# Binding a strand edge on MutT with a minibinder

The surface covered by this binder is the edge of a β-sheet, together with the neighboring loops and a helix, on the DNA mismatch repair protein MutT from Salisediminibacterium. It offers backbone groups for strand pairing, surrounded by a mix of aromatic, aliphatic and polar side chains.

Target sequence: MSVLQAKIVVKAYAVYQGKGLVVHRTGKYAKWECPGGKVDVGEDLEAALVREVFEETGLSIVPGRLLYATLVSVENDLPYLVLTYSGTAASAQVELSDEHDAFEWVDERTFIQIMPKDIRKAFLEHGVFEQIKERA

Starting binder, 79 residues: KSKISFSISTKGDKVYIRVYRDGEVVLQIIIKESEMTEEAVESIEEQVMRNFSDDEKPLAEEFKKKLIEAYKEAKKKNQ

The predicted pose of the binder on its target:
């Protein structure tokens, strides 16, 4: 196979009153992450984003701009092309699905402190926090 | 200044730990009573303490006491 194949994942940096939402995945792959998930066949990217965020957190978001894209290796599976969008949440009322056991609304400093190294580096390298401030 | 508070409650076999700022939940942790180890309690404490400023120290100490109480109750139920 001469060209890369990947599964598409959409993630949201969902903001409410200047804070971003992070969620903590349960189980073997426990980690803090931005909410989101896989795009279904025939589904629009932003529609998938809105659906996944609602399913995981109960939040309705308005998708903003695509902040960055990155390719993530996955053990024993196709790599994931992860598309991270900004999003505006209508409220702070989170109702987690069983996939997550914690959430937190965080400022930039806390985000950098608690998020996995790859996500933290991507946010810094792509100037995510600067992009959010400029578009506010 | 923003107003901070917390709650620790049990529903079924799960403990719900919440921090509120200005009436909104800014942190929620859900943990099964059977999974409340000393290590888990220490981790929860670290996560929650990030939300308390220096002038919220009395509330932070109250949280630590309530968390220990919840830990002891969970330990009794699941021994």
């Amino acid at each position: 196979m001469s060209v890369l194949q990947a599964k598409i994942v959409v993630k949201a940096y969902a903001v409410y009153q200047g804070k971003g939402l992070v969620v903590h995945r349960t189980g073997k792959y426990a980690k803090w992450e931005c909410p989101g998930g896989k795009v279904d066949v025939g589904e629009d990217l932003e529609a998938a984003l809105v659906r996944e965020v609602f399913e995981e957190t109960g939040l309705s978001i308005v998708p903003g701009r695509l902040l960055y894209a990155t390719l993530v290796s996955v053990e024993n599976d196709l790599p994931y092309l992860v598309l991270t969008y900004s999003g505006t949440a209508a409220s702070a009322q989170v109702e987690l699905s069983d996939e997550h056991d914690a959430f937190e609304w965080v400022d930039e400093r806390t985000f950098i402190q608690i998020m996995p190294k790859d996500i933290r580096k991507a946010f810094l390298e792509h100037g995510v926090f600067e992009q959010i401030k400029e578009r506010a | 200044k923003s107003k901070i508070s917390f709650s620790i409650s049990t529903k079924g076999d799960k403990v719900y730990i919440r921090v509120y700022r200005d009436g909104e939940v800014v942190l929620q942790i859900i943990i099964k009573e059977s999974e409340m180890t000393e290590e888990a309690v220490e981790s929860i404490e670290e996560q929650v303490m990030r939300n308390f400023s220096d002038d919220e120290k009395p509330l932070a100490e109250e949280f630590k006491k309530k968390l220990i109480e919840a830990y002891k109750e969970a330990k009794k139920k699941n021994q």

The structures and binding effects described here all come from computation, with nothing measured at the bench.

In the starting complex, the binder's third strand runs along the target's sheet. Binder V26, Q28 and I30 form backbone hydrogen bonds with target W105, F103 and D101, respectively. Binder V25 and Q28 rest against target F103, and binder L27 against target E104. From the binder's first helix, R50 forms a salt bridge with E104 and touches target T110, while binder N51 hydrogen bonds to E104. Each change below is made to the running best, initially this starting binder, and judged against it.

## 1. R50G

R50G is predicted to impair binding severely. Glycine leaves this position on the binder's first helix without a side chain, so both the salt bridge to target E104 and the packing against T110 disappear. Binder Q47 picks up a hydrogen bond to E104, apparently a poor substitute for the charge pair. Glycine may also make the helix less stable. Arginine stays.

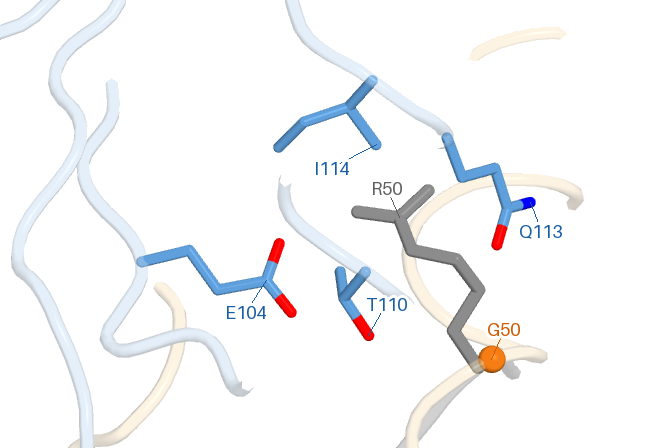
R50G, with the old side chain in gray, the new residue in orange, and target E104, T110, Q113 and I114 in blue. In every panel, a dashed line is a polar contact in that particular model; a bond that most other predictions lack is treated as absent in the text.

## 2. R50Y

With R50Y, the design is predicted to bind far worse. The tyrosine lies against Q113 and I114 on the target helix, giving up arginine's contacts with E104 and T110. Binder Q47 again hydrogen bonds to E104 and now also touches target W32. Since a large side chain with packing of its own still fares badly, the missing positive charge is a likely cause.

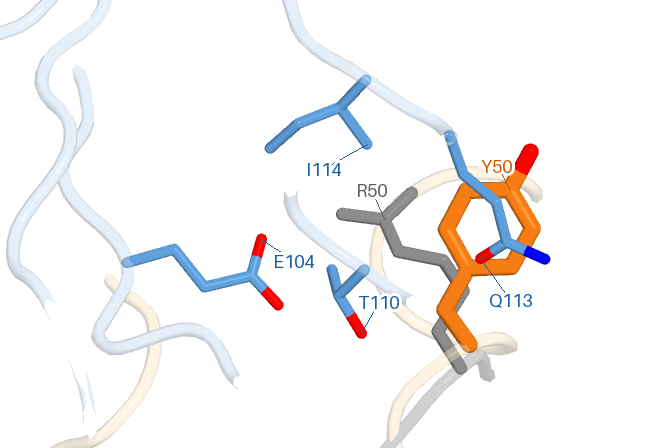
R50Y beside target E104, T110, Q113 and I114.

## 3. R50I

R50I is computed to be unfavorable, though less so than glycine or tyrosine. Isoleucine keeps the contact with target T110 and adds Q113, while binder Q47 engages target W32 and E104 as in the previous design. Holding on to T110 may soften the loss, but a hydrocarbon side chain cannot replace the salt bridge. The running best is unchanged.

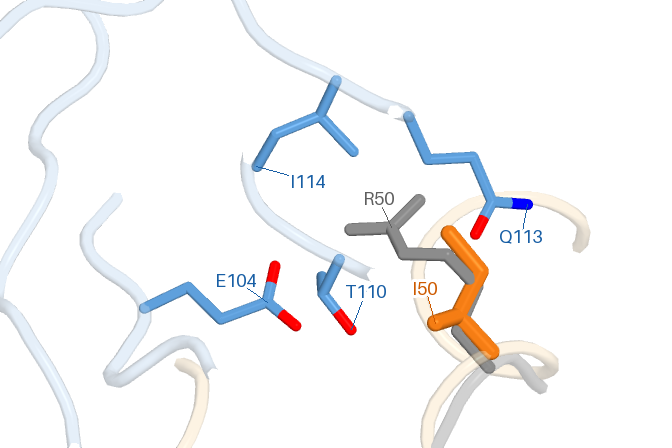
R50I with target E104, T110, Q113 and I114.

## 4. Q28F

The change Q28F is predicted to impair binding greatly. Binder Q28 sits in the middle of the paired strand, where it bonds to the backbone of target F103 and packs against that residue. With phenylalanine, the binder cannot be placed reliably on the target, so there are no new contacts to interpret. A rigid ring may fit poorly here, but that is only a guess.

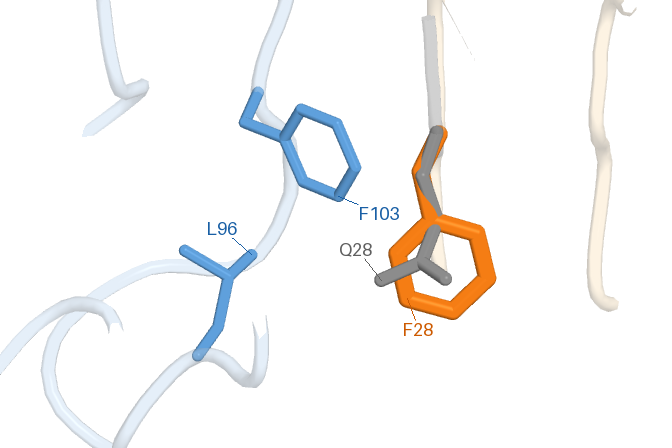
Q28F near target L96 and F103.

## 5. L27M

L27M leaves predicted binding about the same. On the binder's third strand, methionine leans on target E104 as leucine does, which is reasonable for a nonpolar side chain of similar size. The hydrogen bond from binder N51 to E104 is lost without an evident cost, suggesting that it contributes little. With no gain from the swap, leucine is retained.

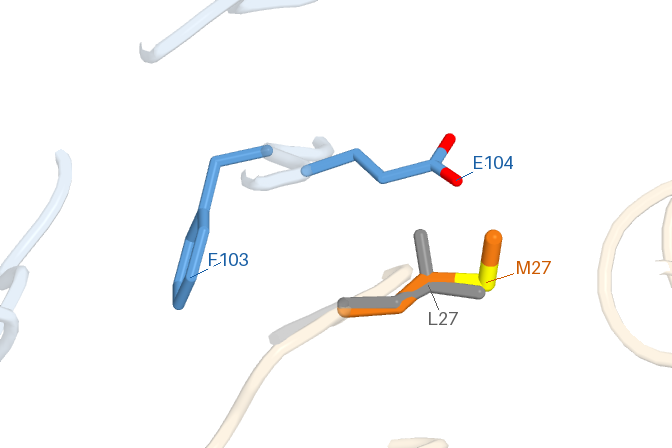
L27M next to target F103 and E104.

## 6. L27F

The L27F design is predicted to bind worse. Phenylalanine preserves the contact with target E104 and reaches W32 as well, while binder N51 loses its hydrogen bond to E104. Methionine loses that same bond harmlessly, so the ring's bulk or rigidity is the more plausible problem. An added contact does not necessarily mean a better fit, and the change is dropped.

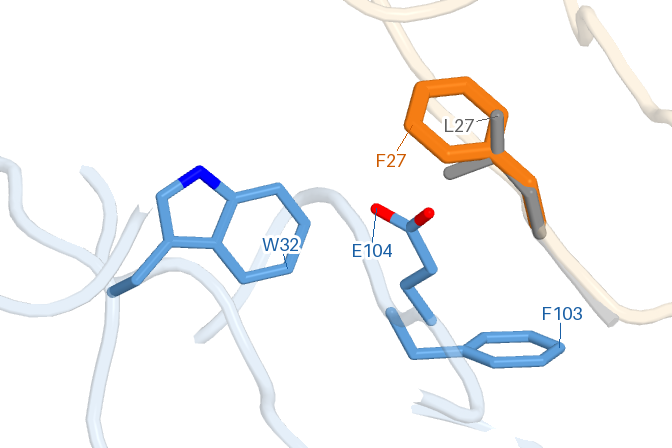
L27F among target W32, F103 and E104.

## 7. Q28N

Q28N is computed to be strongly unfavorable. Asparagine keeps glutamine's amide and is just a methylene shorter, yet the well-defined arrangement against target F103 gives way to an uncertain placement of the binder. Together with Q28F, this suggests that the position is sensitive to side-chain length and shape, although there is no dependable structure to show how.

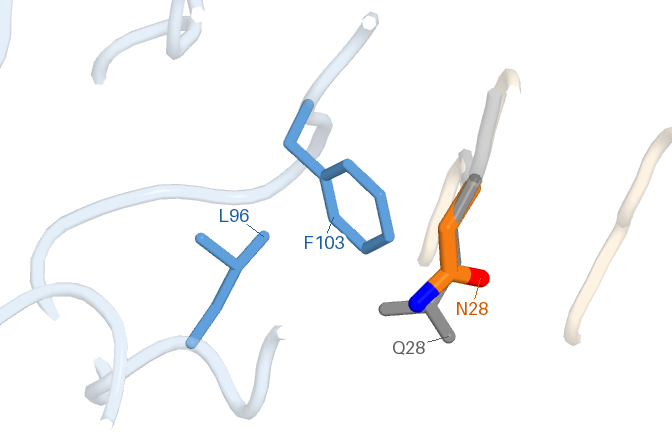
Q28N alongside target L96 and F103.

## 8. R50N

R50N is predicted to bind much worse than the running best, which is still the starting binder. Asparagine hydrogen bonds to target Q113 in place of arginine's contacts with E104 and T110, and binder Q47 once more meets target W32 and E104. Tiny, aromatic, aliphatic and neutral polar replacements all lose the salt bridge and all fare worse, which points to the charge pair as the important feature.

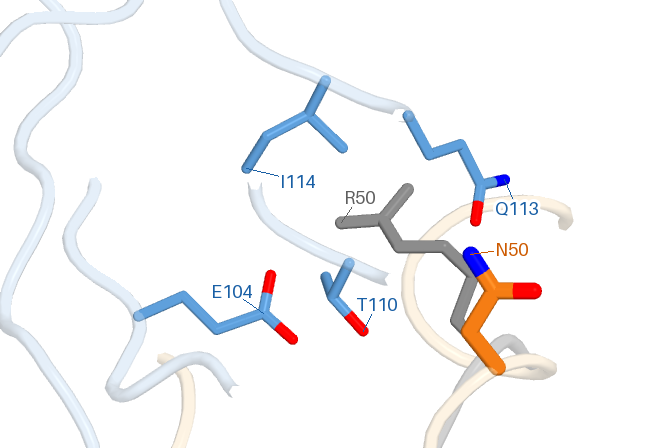
R50N shown with target E104, T110, Q113 and I114.

## 9. S43Y

S43Y is predicted to improve binding. Serine at this position on the binder's first helix makes no lasting contact with the target, whereas tyrosine hydrogen bonds to target H24 and W32. Both side chains carry a hydroxyl, but tyrosine holds it much farther from the backbone. That reach probably lets it meet the ring nitrogens of histidine and tryptophan, extending the interface beyond the paired strand. This design becomes the running best.

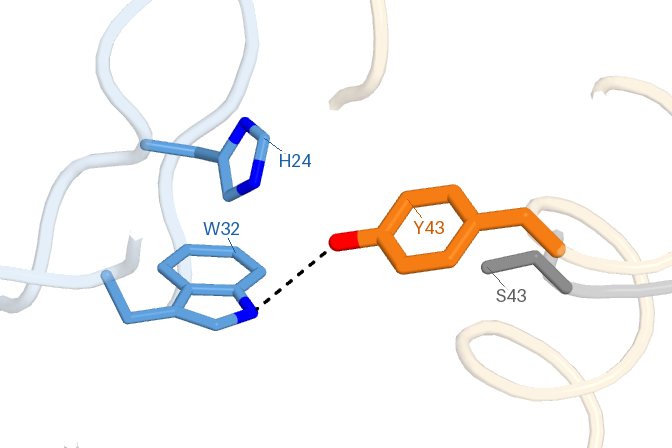
S43Y with target H24 and W32.

## 10. E24I

Added on top of S43Y, E24I is computed to be favorable. The original glutamate, on the binder's third strand, only grazes target Y16 and A92. Isoleucine brushes the same residues plus Q17, so the contacts do little to explain the gain. Its β-branched side chain may stabilize the strand, or removing a negative charge may help near the target's acidic edge. The running best now carries S43Y+E24I.

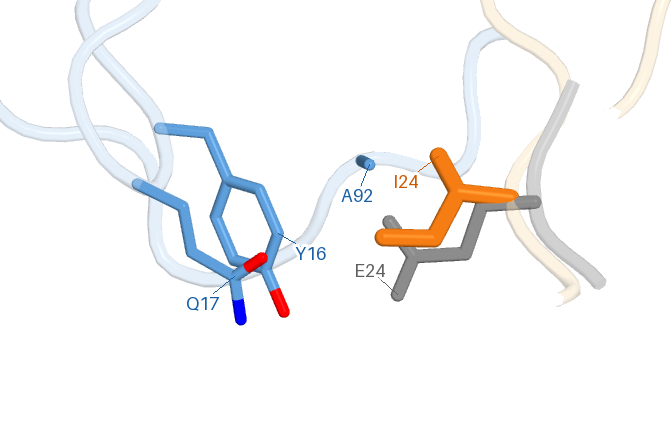
E24I near target Y16, Q17 and A92.

## 11. Y20F

Y20F makes no appreciable difference to predicted binding. The position lies on the binder's second strand, and neither tyrosine nor phenylalanine is in sustained contact with the target. Removing the hydroxyl therefore takes nothing obvious from the interface. The running best keeps tyrosine.

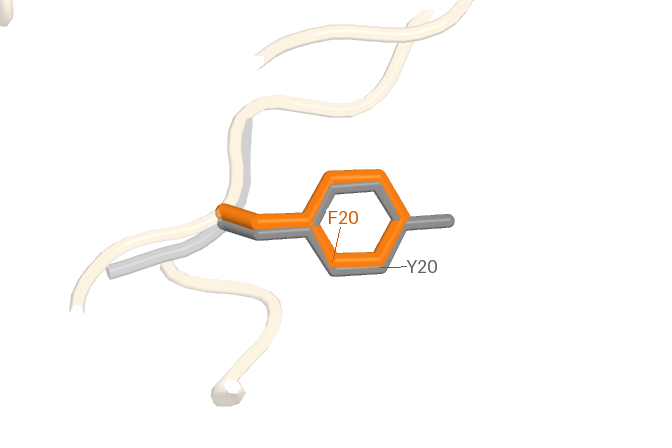
Y20F on the binder, with no target residue near enough to be shown.

## 12. Q28D

Q28D is predicted to impair binding sharply. Aspartate retains both the backbone hydrogen bond and the packing with target F103, and binder Q47 gains a hydrogen bond to target W32, so the contacts do not account for the loss. Aspartate is charged and generally a poor strand former. Like asparagine, it is also shorter than glutamine, and any of these properties could contribute. The change is discarded.

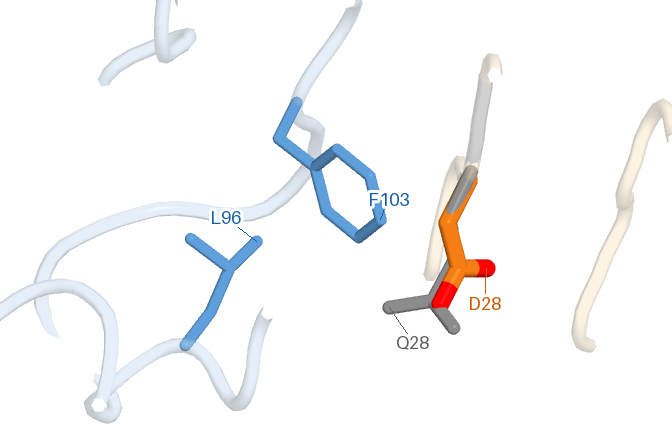
Q28D beside target L96 and F103.

## 13. N51H

The N51H design is predicted to bind about as well as the running best. From the binder's first helix, histidine maintains asparagine's hydrogen bond to target E104 and also packs against that residue. A ring NH can serve as a donor much as an amide does, which may explain the even trade. The extra packing brings no clear benefit, and asparagine stays.

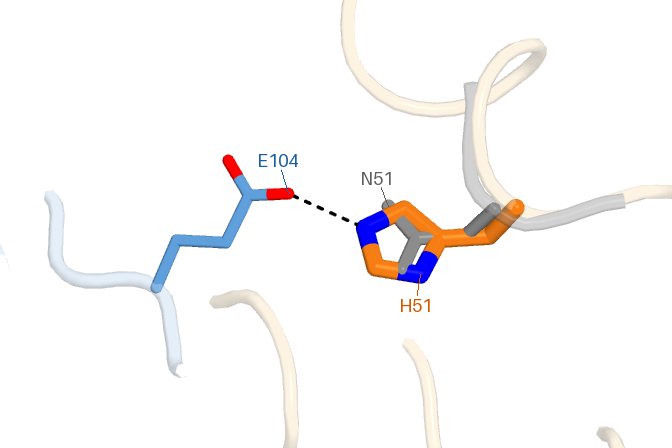
N51H next to target E104.

## 14. K76R

K76R is computed to be essentially neutral. This position is on the binder's second helix, where neither lysine nor arginine engages the target consistently. Exchanging one positive side chain for another outside the interface would be expected to matter little, and the change is not carried forward.

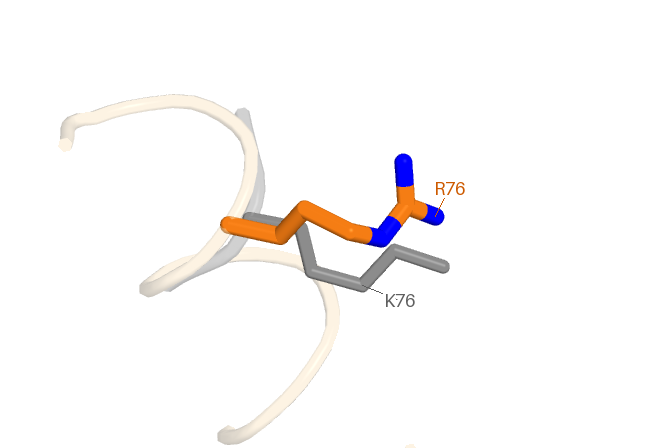
K76R on the binder, with no target residue within drawing range.

## 15. N51Q

With N51Q, predicted binding is about unchanged. Glutamine carries the same amide on a longer arm and still hydrogen bonds to target E104. Binder position 51 thus seems tolerant of different polar shapes, in contrast to position 28, where exchanging these same amides is very costly. The running best keeps N51.

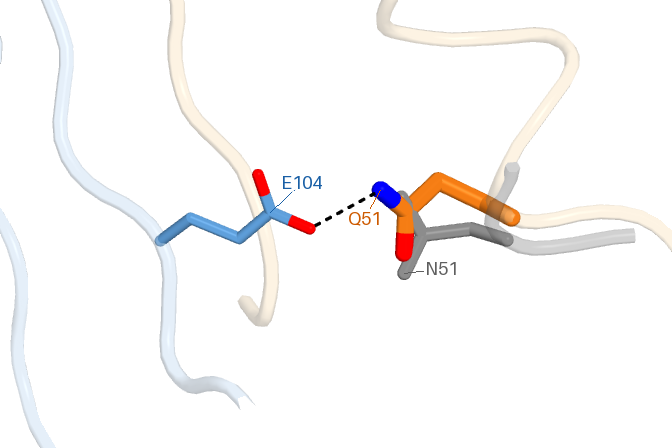
N51Q with target E104.

## 16. Q28R

The Q28R design is predicted to bind far worse. As with aspartate, the backbone bond and packing with target F103 persist, and binder Q47 adds a hydrogen bond to target W32, leaving the penalty unexplained by the contacts. Positive, negative and neutral replacements all do badly, so simple charge repulsion cannot be the whole story. Glutamine's combination of length, flexibility and neutral polarity may be what suits this spot.

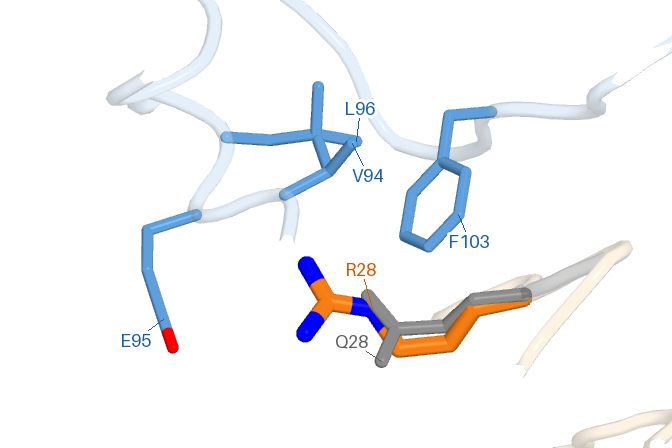
Q28R near target V94, E95, L96 and F103.

## The resulting binder and what the target favors

The best design overall is E24I+S43Y: KSKISFSISTKGDKVYIRVYRDGIVVLQIIIKESEMTEEAVEYIEEQVMRNFSDDEKPLAEEFKKKLIEAYKEAKKKNQ

It is predicted to bind better than the starting binder, and its interface is modelled with confidence. The strand pairing and the contacts with target E104 remain, joined by the hydrogen bonds from binder Y43. In this complex, binder I29 also rests on target A102, and binder R50 lies against target I114 instead of T110.

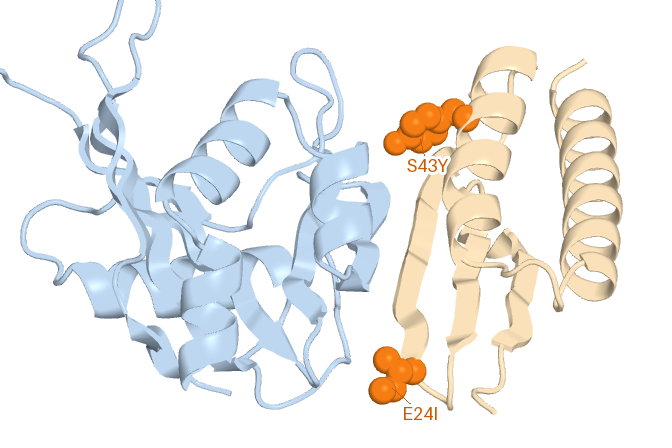
The whole final complex, with the target in pale blue, the binder in pale orange, and the changed side chains I24 and Y43 as orange spheres.

The predictions favor a binder that extends the target's sheet, pairing the backbone of binder positions 26, 28 and 30 with target W105, F103 and D101. On that strand they favor glutamine at 28, beside target F103, and a medium-sized nonpolar side chain such as leucine or methionine at 27. Isoleucine is preferred to glutamate at the peripheral position 24, for reasons that remain uncertain.

On the binder's first helix, they favor arginine at 50 to pair with target E104, and tyrosine at 43 to reach target H24 and W32. Position 51 accepts asparagine, histidine or glutamine, and conservative changes at 20 and 76 make little difference. The changes to avoid, as modelled, are replacing Q28, trading R50 for an uncharged residue and putting phenylalanine at 27, even when the replacement appears to add contacts.